An arginine, flanked by an aspartate in a loop of the target, lies against several residues of the starting nanobody. The target is N-acetylmuramic acid 6-phosphate phosphatase from Gammaproteobacteria. All complexes here are models, and all binding outcomes are computed from them rather than measured.

Target sequence: MLVIFDWDGTLIDSTGKIVGAMQAAIEGLGLPPLEDAPIQNIIGLGLPEAILKLYPHEPASVRESLRVGYSKAFVKADTVPCELYGGVETTLASLKNANMQLAVATGKSRKGLDRQLAKLGWADYFDATRCADETESKPSPLMLQQLLHELDVSVDRALMVGDTEYDLLMAKNAGMASVGVSYGAHSVAHLQTFDPVVIVDHMSELGNYVLGRL

Starting nanobody: QVQLVESGGGSVQAGGSLRLSCAASGSISKFYALAWFRQAPGKGREGVAVIGFRVRYADAVKGRFTISQDNAKNTLYLQMNSLKPEDTAMYYCAADSKGQRSISLLSPEAYDYWGQGTQVTVSS

Here is the predicted structure of the unmutated complex.
Amino acid sequence: MLVIFDWDGTLIDSTGKIVGAMQAAIEGLGLPPLEDAPIQNIIGLGLPEAILKLYPHEPASVRESLRVGYSKAFVKADTVPCELYGGVETTLASLKNANMQLAVATGKSRKGLDRQLAKLGWADYFDATRCADETESKPSPLMLQQLLHELDVSVDRALMVGDTEYDLLMAKNAGMASVGVSYGAHSVAHLQTFDPVVIVDHMSELGNYVLGRL
Amino acid sequence: QVQLVESGGGSVQAGGSLRLSCAASGSISKFYALAWFRQAPGKGREGVAVIGFRVRYADAVKGRFTISQDNAKNTLYLQMNSLKPEDTAMYYCAADSKGQRSISLLSPEAYDYWGQGTQVTVSS
């Protein structure tokens, strides 16, 4: 059995920091202002794809300046570490103790993920990881297919866990079961339209769902 | 040791319905997966419907068959609607206690518990 997690908004309570860093970069470049909600809605995409959705009519050079400005603002904000959501560490430990494989499929860059894993002491914690700059952006199923191939797991025995439509649609495109979390970037009502097997309010409920089938 | 016993098979005309049951002698909630397979004469066992992390159906039965389970009764069900002559087969329930990661749940090799089967015959 394999459980695949999104990072931001699923395991790590980082959505506020992402929105704040993007707002700081937007203001610093004098770009047309955005509300927080549009920015929250693109969390989970790779950064170039996210910025294209936010500013489709700006020149590519301006969007690149925003990408650079965001990255600087986020690294500065991330000197105060994000916390794991409640129950995450305990739930992941329970899944490992039950001989589950664990993986990450994230819109974050490899550099960004590795930095945060190092801060947690989790460099070798997951059996495999895939980042947006190594593969196709969500909702393409490719990062899930790559994880399944690397770990030699049938899609029938894997579960995607995420907080956005991009996670759940990616799983649907891969023919994989999915679980939504209610506490991340996208609403419960929106997540339900992508046919998750369950939506959980706390990570311990995921643990109960997975381990209750054992 | 859990024992699986199928019932509800029989003969029906095309377009009819049947409901298969699989009674388990122990808890079914602890299996990694539960499934129905079928075997037509001279053919191998083929996956029909599976409950794993989600429900899956063979393409030939999608929209016509419904798998479900009742954990309180330790029973697996297969509701078969709009039956066709090509659905004629011996139907088996199966359970996976091992959870071998590389083996698809539509494959009979995924399953280590099997019932004796119940015959379904659909006439034109």
């Amino acid at each position: 059995m394999l459980v695949i997690f999104d990072w931001d908004g699923t395991l790590i309570d980082s959505t506020g920091k992402i929105v704040g860093a993007m707002q700081a970069a937007i203001e610093g470049l004098g770009l047309p202002p955005l509300e927080d909600a549009p920015i929250q809605n693109i969390i989970g995409l790779g950064l170039p794809e996210a910025i294209l959705k936010l500013y489709p009519h700006e020149p590519a050079s301006v969007r690149e300046s925003l990408r650079v400005g965001y990255s600087k603002a986020f690294v500065k904000a991330d000197t105060v570490p994000c916390e794991l959501y409640g129950g995450v560490e305990t739930t992941l430990a329970s899944l490992k103790n039950a001989n589950m494989q664990l993986a990450v499929a994230t819109g974050k860059s490899r550099k960004g993920l590795d930095r945060q894993l190092a801060k947690l002491g989790w460099a070798d914690y997951f059996d495999a990881t895939r980042c947006a700059d190594e593969t196709e952006s969500k909702p393409s199923p490719l990062m899930l297919q790559q994880l399944l191939h690397e770990l030699d797991v049938s899609v029938d025995r894997a579960l995607m866990v995420g907080d956005t439509e991009y996670d759940l649609l990616m799983a649907k495109n891969a023919g994989m079961a999915s679980v939504g979390v209610s506490y991340g970037a996208h609403s419960v009502a929106h997540l339900q339209t992508f046919d998750p097997v369950v939506i959980v309010d706390h990570m311990s409920e995921l643990g109960n769902y997975v381990l209750g089938r054992l | 040791q859990v024992q699986l016993v199928e019932s509800g098979g029989g003969s029906v005309q095309a377009g009819g319905s049947l409901r298969l049951s699989c009674a388990a002698s122990g808890s079914i909630s602890k299996f990694y997966a539960l499934a129905w397979f079928r075997q037509a004469p001279g053919k191998g066992r083929e996956g029909v419907a599976v409950i794993g992390f989600r429900v899956r159906y063979a393409d030939a039965v999608k929209g016509r068959f419904t798998i479900s389970q009742d954990n309180a009764k330790n029973t697996l069900y297969l509701q078969m609607n709009s039956l066709k002559p090509e659905d004629t087969a011996m139907y088996y329930c199966a359970a996976d206690s091992k959870g071998q990661r590389s083996i698809s749940l539509l494959s009979p090799e995924a399953y280590d518990y099997w019932g004796q089967g119940t015959q379904v015959t659909v006439s034109s």

Numbering is sequential along each chain, not by an antibody scheme. Mutations and CDR loops always belong to the binder.

## Position 103

Binder Ile103, in CDR3, hydrogen-bonds through its backbone to target Arg157. What does Ile103Tyr do?

Predicted affinity decreases sharply, and the starting design stays. No reliable pose emerges; the ring may be too bulky here.

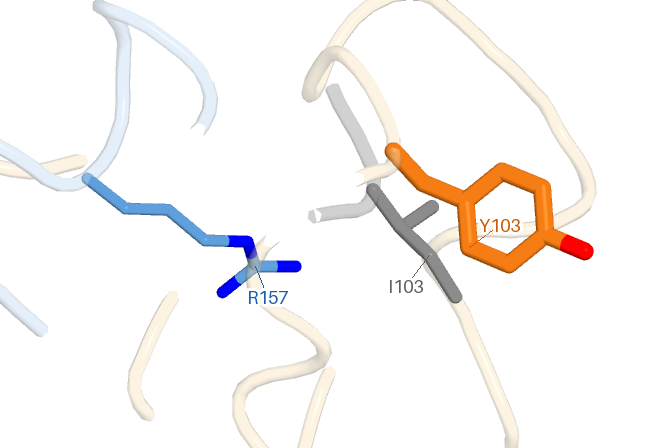
Ile103Tyr beside target Arg157, with the old side chain gray, the new one orange and the target blue. Dashes in these pictures mark polar contacts in a single prediction; the text follows the consensus of the predictions, so the two can differ.

## Positions 28 and 54

Binder Ile28 (CDR1) makes no steady contact, while Arg54 (CDR2) touches target Gly175 and Ala177 and hydrogen-bonds to the glycine's backbone. How does Ile28Pro + Arg54Ser fare?

It ranks higher and becomes the best design so far. Ser54 only grazes target Ala177 and Val197, but binder Phe53 now reaches target Val210. Better nonpolar packing may explain the gain, though neither mutation can be credited alone.

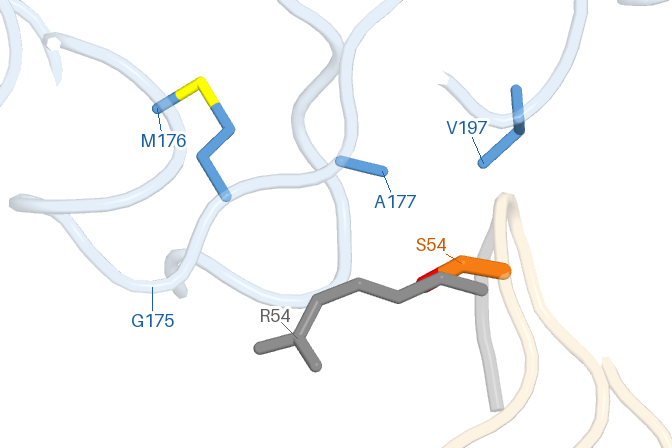
Arg54Ser with target Gly175, Met176, Ala177 and Val197.

## Positions 29, 98 and 106

Binder Ser29 (CDR1) and Lys98 (CDR3) lack steady contacts, and Leu106 (CDR3) just brushes target Asp156. What follows from Ser29Val + Lys98Asn + Leu106Phe?

Predicted affinity increases, and all three are carried forward. Their own contacts are unchanged, but binder Arg56 gains a hydrogen bond to the backbone of target Gly175, suggesting an indirect effect.

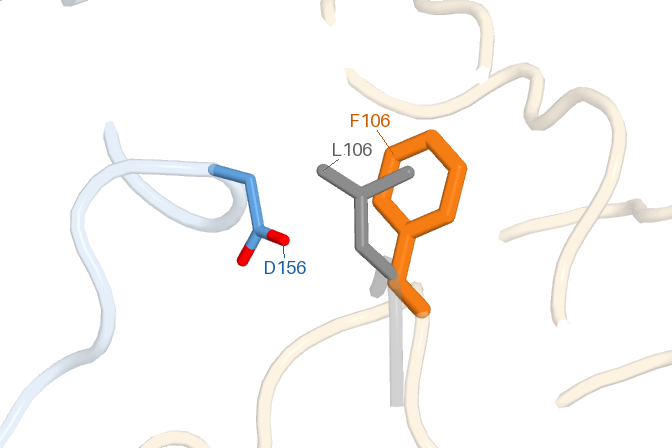
Leu106Phe beside target Asp156.

## Positions 56, 103 and 110

Besides that bond, binder Arg56 (CDR2) rests against target Asp156. In CDR3, Ile103 has its backbone bond to target Arg157, which Ala110 skims. Where does Arg56Ser + Ile103Val + Ala110Lys rank?

It ranks far lower and is dropped. Without a dependable pose the cause is unclear; losing Arg56's contacts or placing lysine near a positive arginine could contribute.

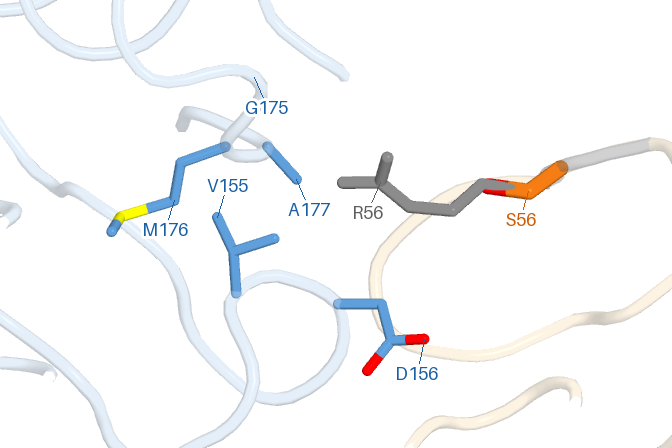
Arg56Ser laid onto the earlier pose, near target Asp156 and Gly175.

## Positions 101 and 102

In CDR3, Arg101 hydrogen-bonds to target Gln101, touches target Val153 and pairs backbones with target Ser154. Binder Ser102 lies against target Asp152. What is expected of Arg101Lys + Ser102Gly?

Predicted affinity is about the same, and the pair is not kept. Lysine, also long and positive, reproduces arginine's contacts, while glycine trades packing for a backbone hydrogen bond with Asp152.

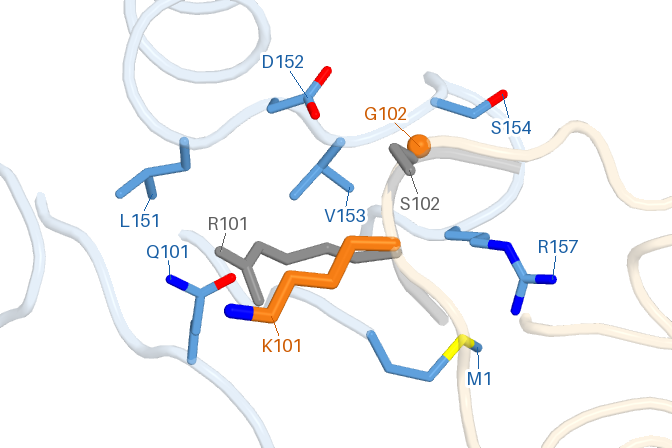
Arg101Lys + Ser102Gly with target Gln101, Asp152, Val153 and Ser154.

## Positions 53 and 101

Binder Phe53 (CDR2) nestles among target Met1, Arg157, Ala158, Leu159 and Val210, its backbone hydrogen-bonded to target Tyr209. Binder Arg101 has the contacts just described. How does Phe53Tyr + Arg101Ser compare?

The pair is expected to hurt greatly and is discarded. No trustworthy pose is found. A hydroxyl may suit the largely nonpolar pocket poorly, or serine may be too short to replace arginine.

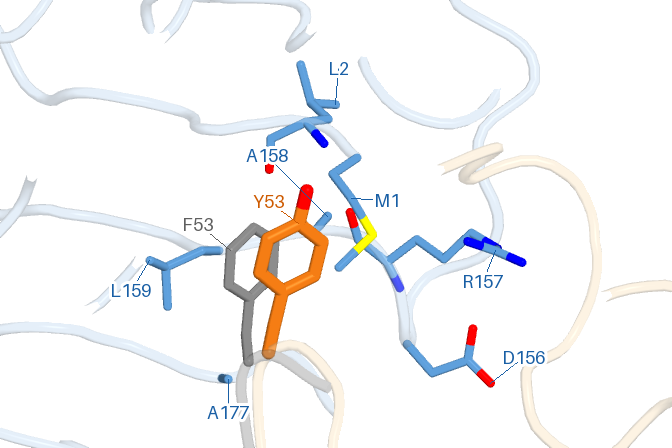
Phe53Tyr laid onto the earlier pose, among target Met1, Arg157, Ala158 and Leu159.

## Position 53

With the ring of Phe53 in that same pocket, what does Phe53Ile do alone?

The variant ranks far lower, so phenylalanine stays. The pose shifts, Ile53 merely grazes target Tyr209, and binder Tyr32 and Gly52 lose their respective links to target Met1 and Arg213. The pocket probably needs a broad ring, not just a hydrophobic group.

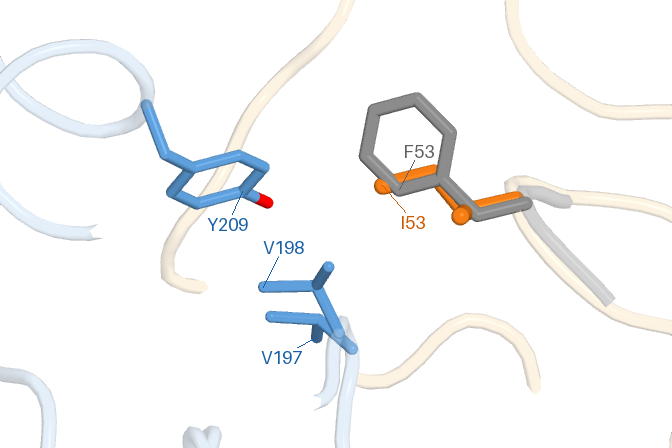
Phe53Ile near target Val197, Val198 and Tyr209, with the old binder laid onto the new pose.

## Position 105

Binder Leu105 (CDR3) lies across target Asp156 and Arg157, with a backbone hydrogen bond to the aspartate. What is the effect of Leu105Glu?

Predicted affinity decreases steeply, and leucine remains. Glutamate keeps those contacts and forms a salt bridge with Arg157, but sits close to negative Asp156. Repulsion and the cost of burying a charge likely outweigh the bridge.

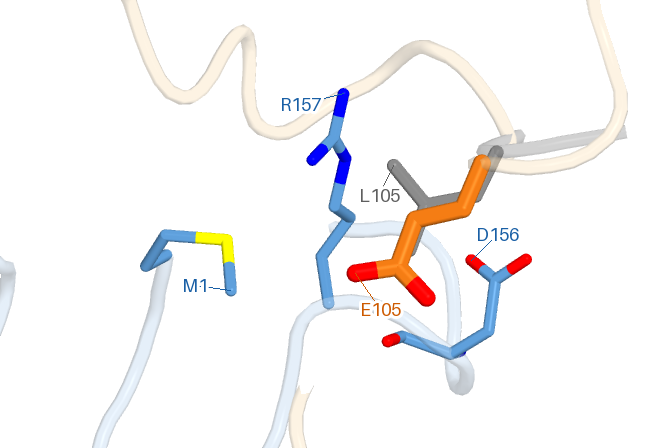
Leu105Glu with target Met1, Asp156 and Arg157.

## Positions 96 and 105

Binder Asp96 (CDR3) forms a salt bridge with target Arg157, which Leu105 also touches. How does Asp96Leu + Leu105Ala rank?

It ranks far below the best design so far and is set aside. Its pose is uncertain. Losing the charge pair, leucine's packing or both could be responsible.

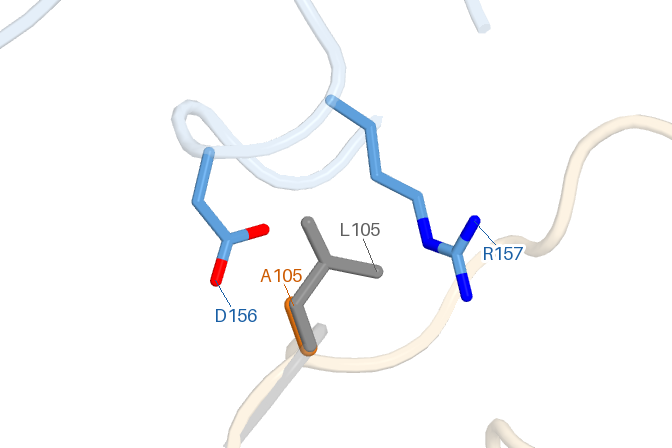
Leu105Ala laid onto the earlier pose, beside target Asp156 and Arg157.

## Position 103 again

Binder Ile103 still meets target Arg157 through its backbone. What does Ile103Ser do?

It is expected to help and is carried forward. The backbone bond persists. Binder Phe53 reaches target Val3, while binder Gly99 and Gln100 gain hydrogen bonds to the backbones of target Met1 and Asn99. In exchange, Gln100 loses its bond to Arg157, and binder Arg101 leaves target Gln101. A small polar side chain may let CDR3 settle differently.

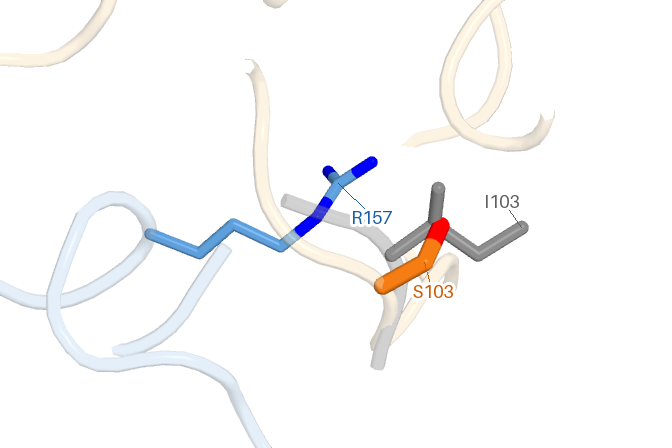
Ile103Ser beside target Arg157.

## Positions 30 and 102

Binder Lys30 (CDR1) touches target Leu214, and binder Ser102 now has a backbone bond with target Ser154 alongside its Asp152 contact. What comes of Lys30Glu + Ser102Tyr?

Predicted affinity decreases greatly, and neither is kept. Both retain their packing partners, but the Ser154 bond disappears, as do the new links to target Val3 and the target Asn99 backbone. Tyrosine's bulk or the charge reversal may be the cause.

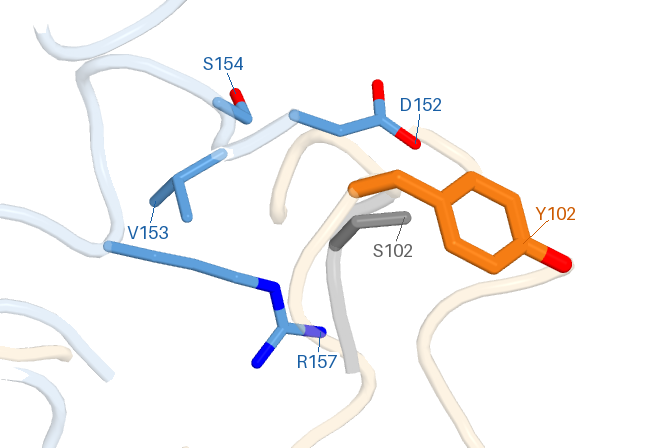
Ser102Tyr with target Asp152, Val153, Ser154 and Arg157.

## Position 99

Binder Gly99 (CDR3) shares a backbone hydrogen bond with target Met1. How does Gly99Arg fare?

It ranks about level, so glycine stays. Arginine finds no steady partner, and some contacts with target Asn99 and Asp156 fade. New ones may compensate, including hydrogen bonds from binder Asn98 and Asn71 to the backbones of target Met1 and Gly212.

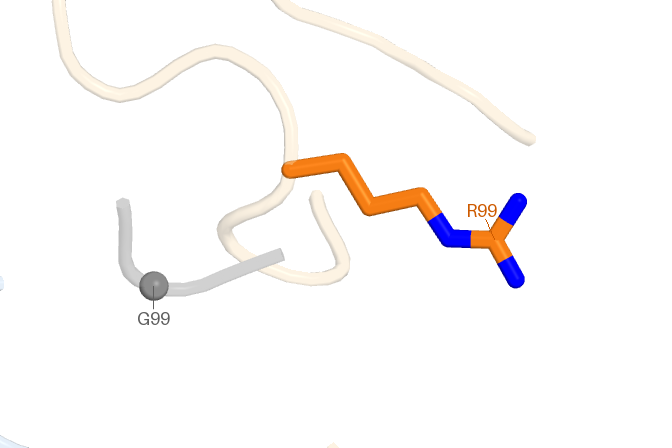
Gly99Arg, with the old binder laid onto the new pose and no target residue close enough to draw.

## Position 106

Binder Phe106 makes only glancing contact with target Asp156. What does the reversion Phe106Leu do?

It is expected to hurt, and phenylalanine is retained. Leucine brushes Asp156 too, and binder Lys30 adds contact with target Leu211. This isolates a benefit of Phe106 that the contacts do not explain.

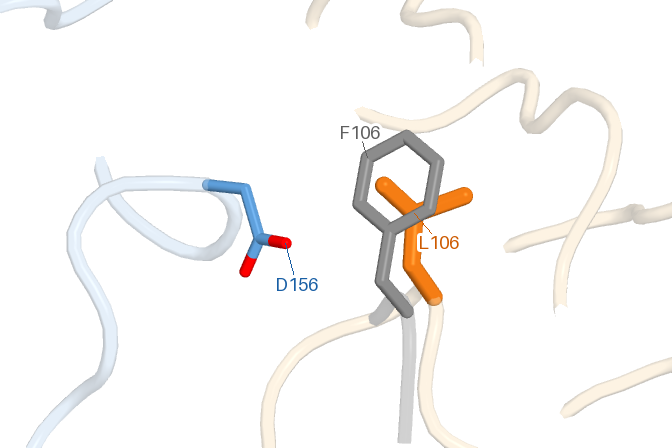
Phe106Leu beside target Asp156.

## Positions 52, 103 and 104

The backbones of binder Gly52 (CDR2) and Ser103 hydrogen-bond to target Arg213 and Arg157, respectively, and Ser104 (CDR3) bonds to target Asp156. Where does Gly52Leu + Ser103Gln + Ser104Leu rank?

Far lower, so none is adopted. Both backbone bonds survive and Leu52 touches target Met1 and Arg157, but Leu104 has no steady partner and binder Ser102 loses its contacts. The missing hydroxyl at 104 or the added bulk may be responsible.

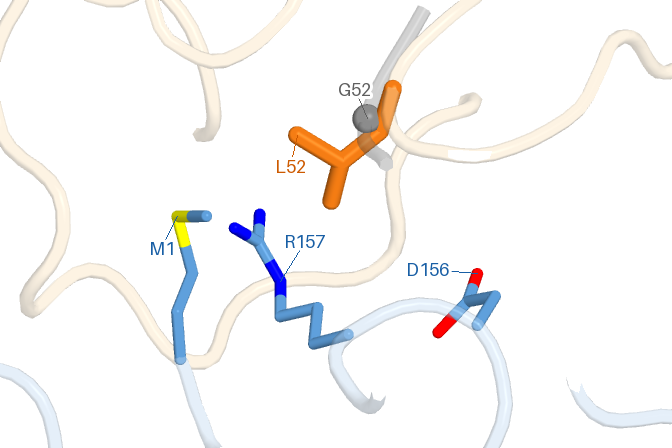
Gly52Leu with target Met1, Asp156 and Arg157.

## Positions 100, 103 and 104

Binder Gln100 (CDR3) hydrogen-bonds to the side chain and backbone of target Asn99, while Ser103 and Ser104 bond as just described. What is expected of Gln100Leu + Ser103Gly + Ser104Asp?

Together they are expected to hurt badly and are dropped. Leu100 touches Asn99 without bonding, Gly103 keeps its backbone bond, and Asp104 sits near target Asp156. Lost hydrogen bonds and repulsion plausibly outweigh a salt bridge regained between binder Arg56 and Asp156.

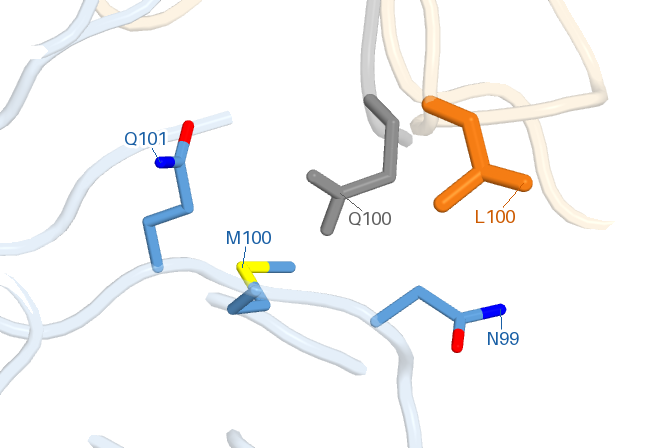
Gln100Leu with target Asn99, Met100 and Gln101.

## The design and its site

The overall best carries Ile28Pro + Ser29Val + Arg54Ser + Lys98Asn + Ile103Ser + Leu106Phe. It ranks far higher than the start, with a confidently predicted interface.

Final nanobody: QVQLVESGGGSVQAGGSLRLSCAASGSPVKFYALAWFRQAPGKGREGVAVIGFSVRYADAVKGRFTISQDNAKNTLYLQMNSLKPEDTAMYYCAADSNGQRSSSLFSPEAYDYWGQGTQVTVSS

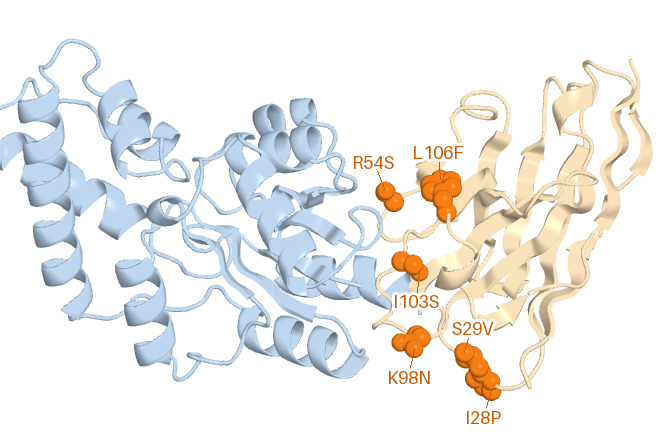
The final complex, with the target pale blue, the binder pale orange and side chains that differ from the start as orange spheres.

The predictions favor phenylalanine at binder position 53, filling the pocket around target Met1, Leu159 and Val210. Around target Asp156 and Arg157, they favor a binder with an acid at 96, small polar serines at 103 and 104, leucine at 105 and arginine at 56. Binder Gln100 adds hydrogen bonds to target Asn99, and phenylalanine is preferred to leucine at 106. The evidence for 56, 96, 100 and 104 comes only from contacts and combined mutations.

They disfavor isoleucine at 53, tyrosine at 103 and new negative charge beside target Asp156. Predicted gains come mostly from changing peripheral side chains while keeping the central contacts.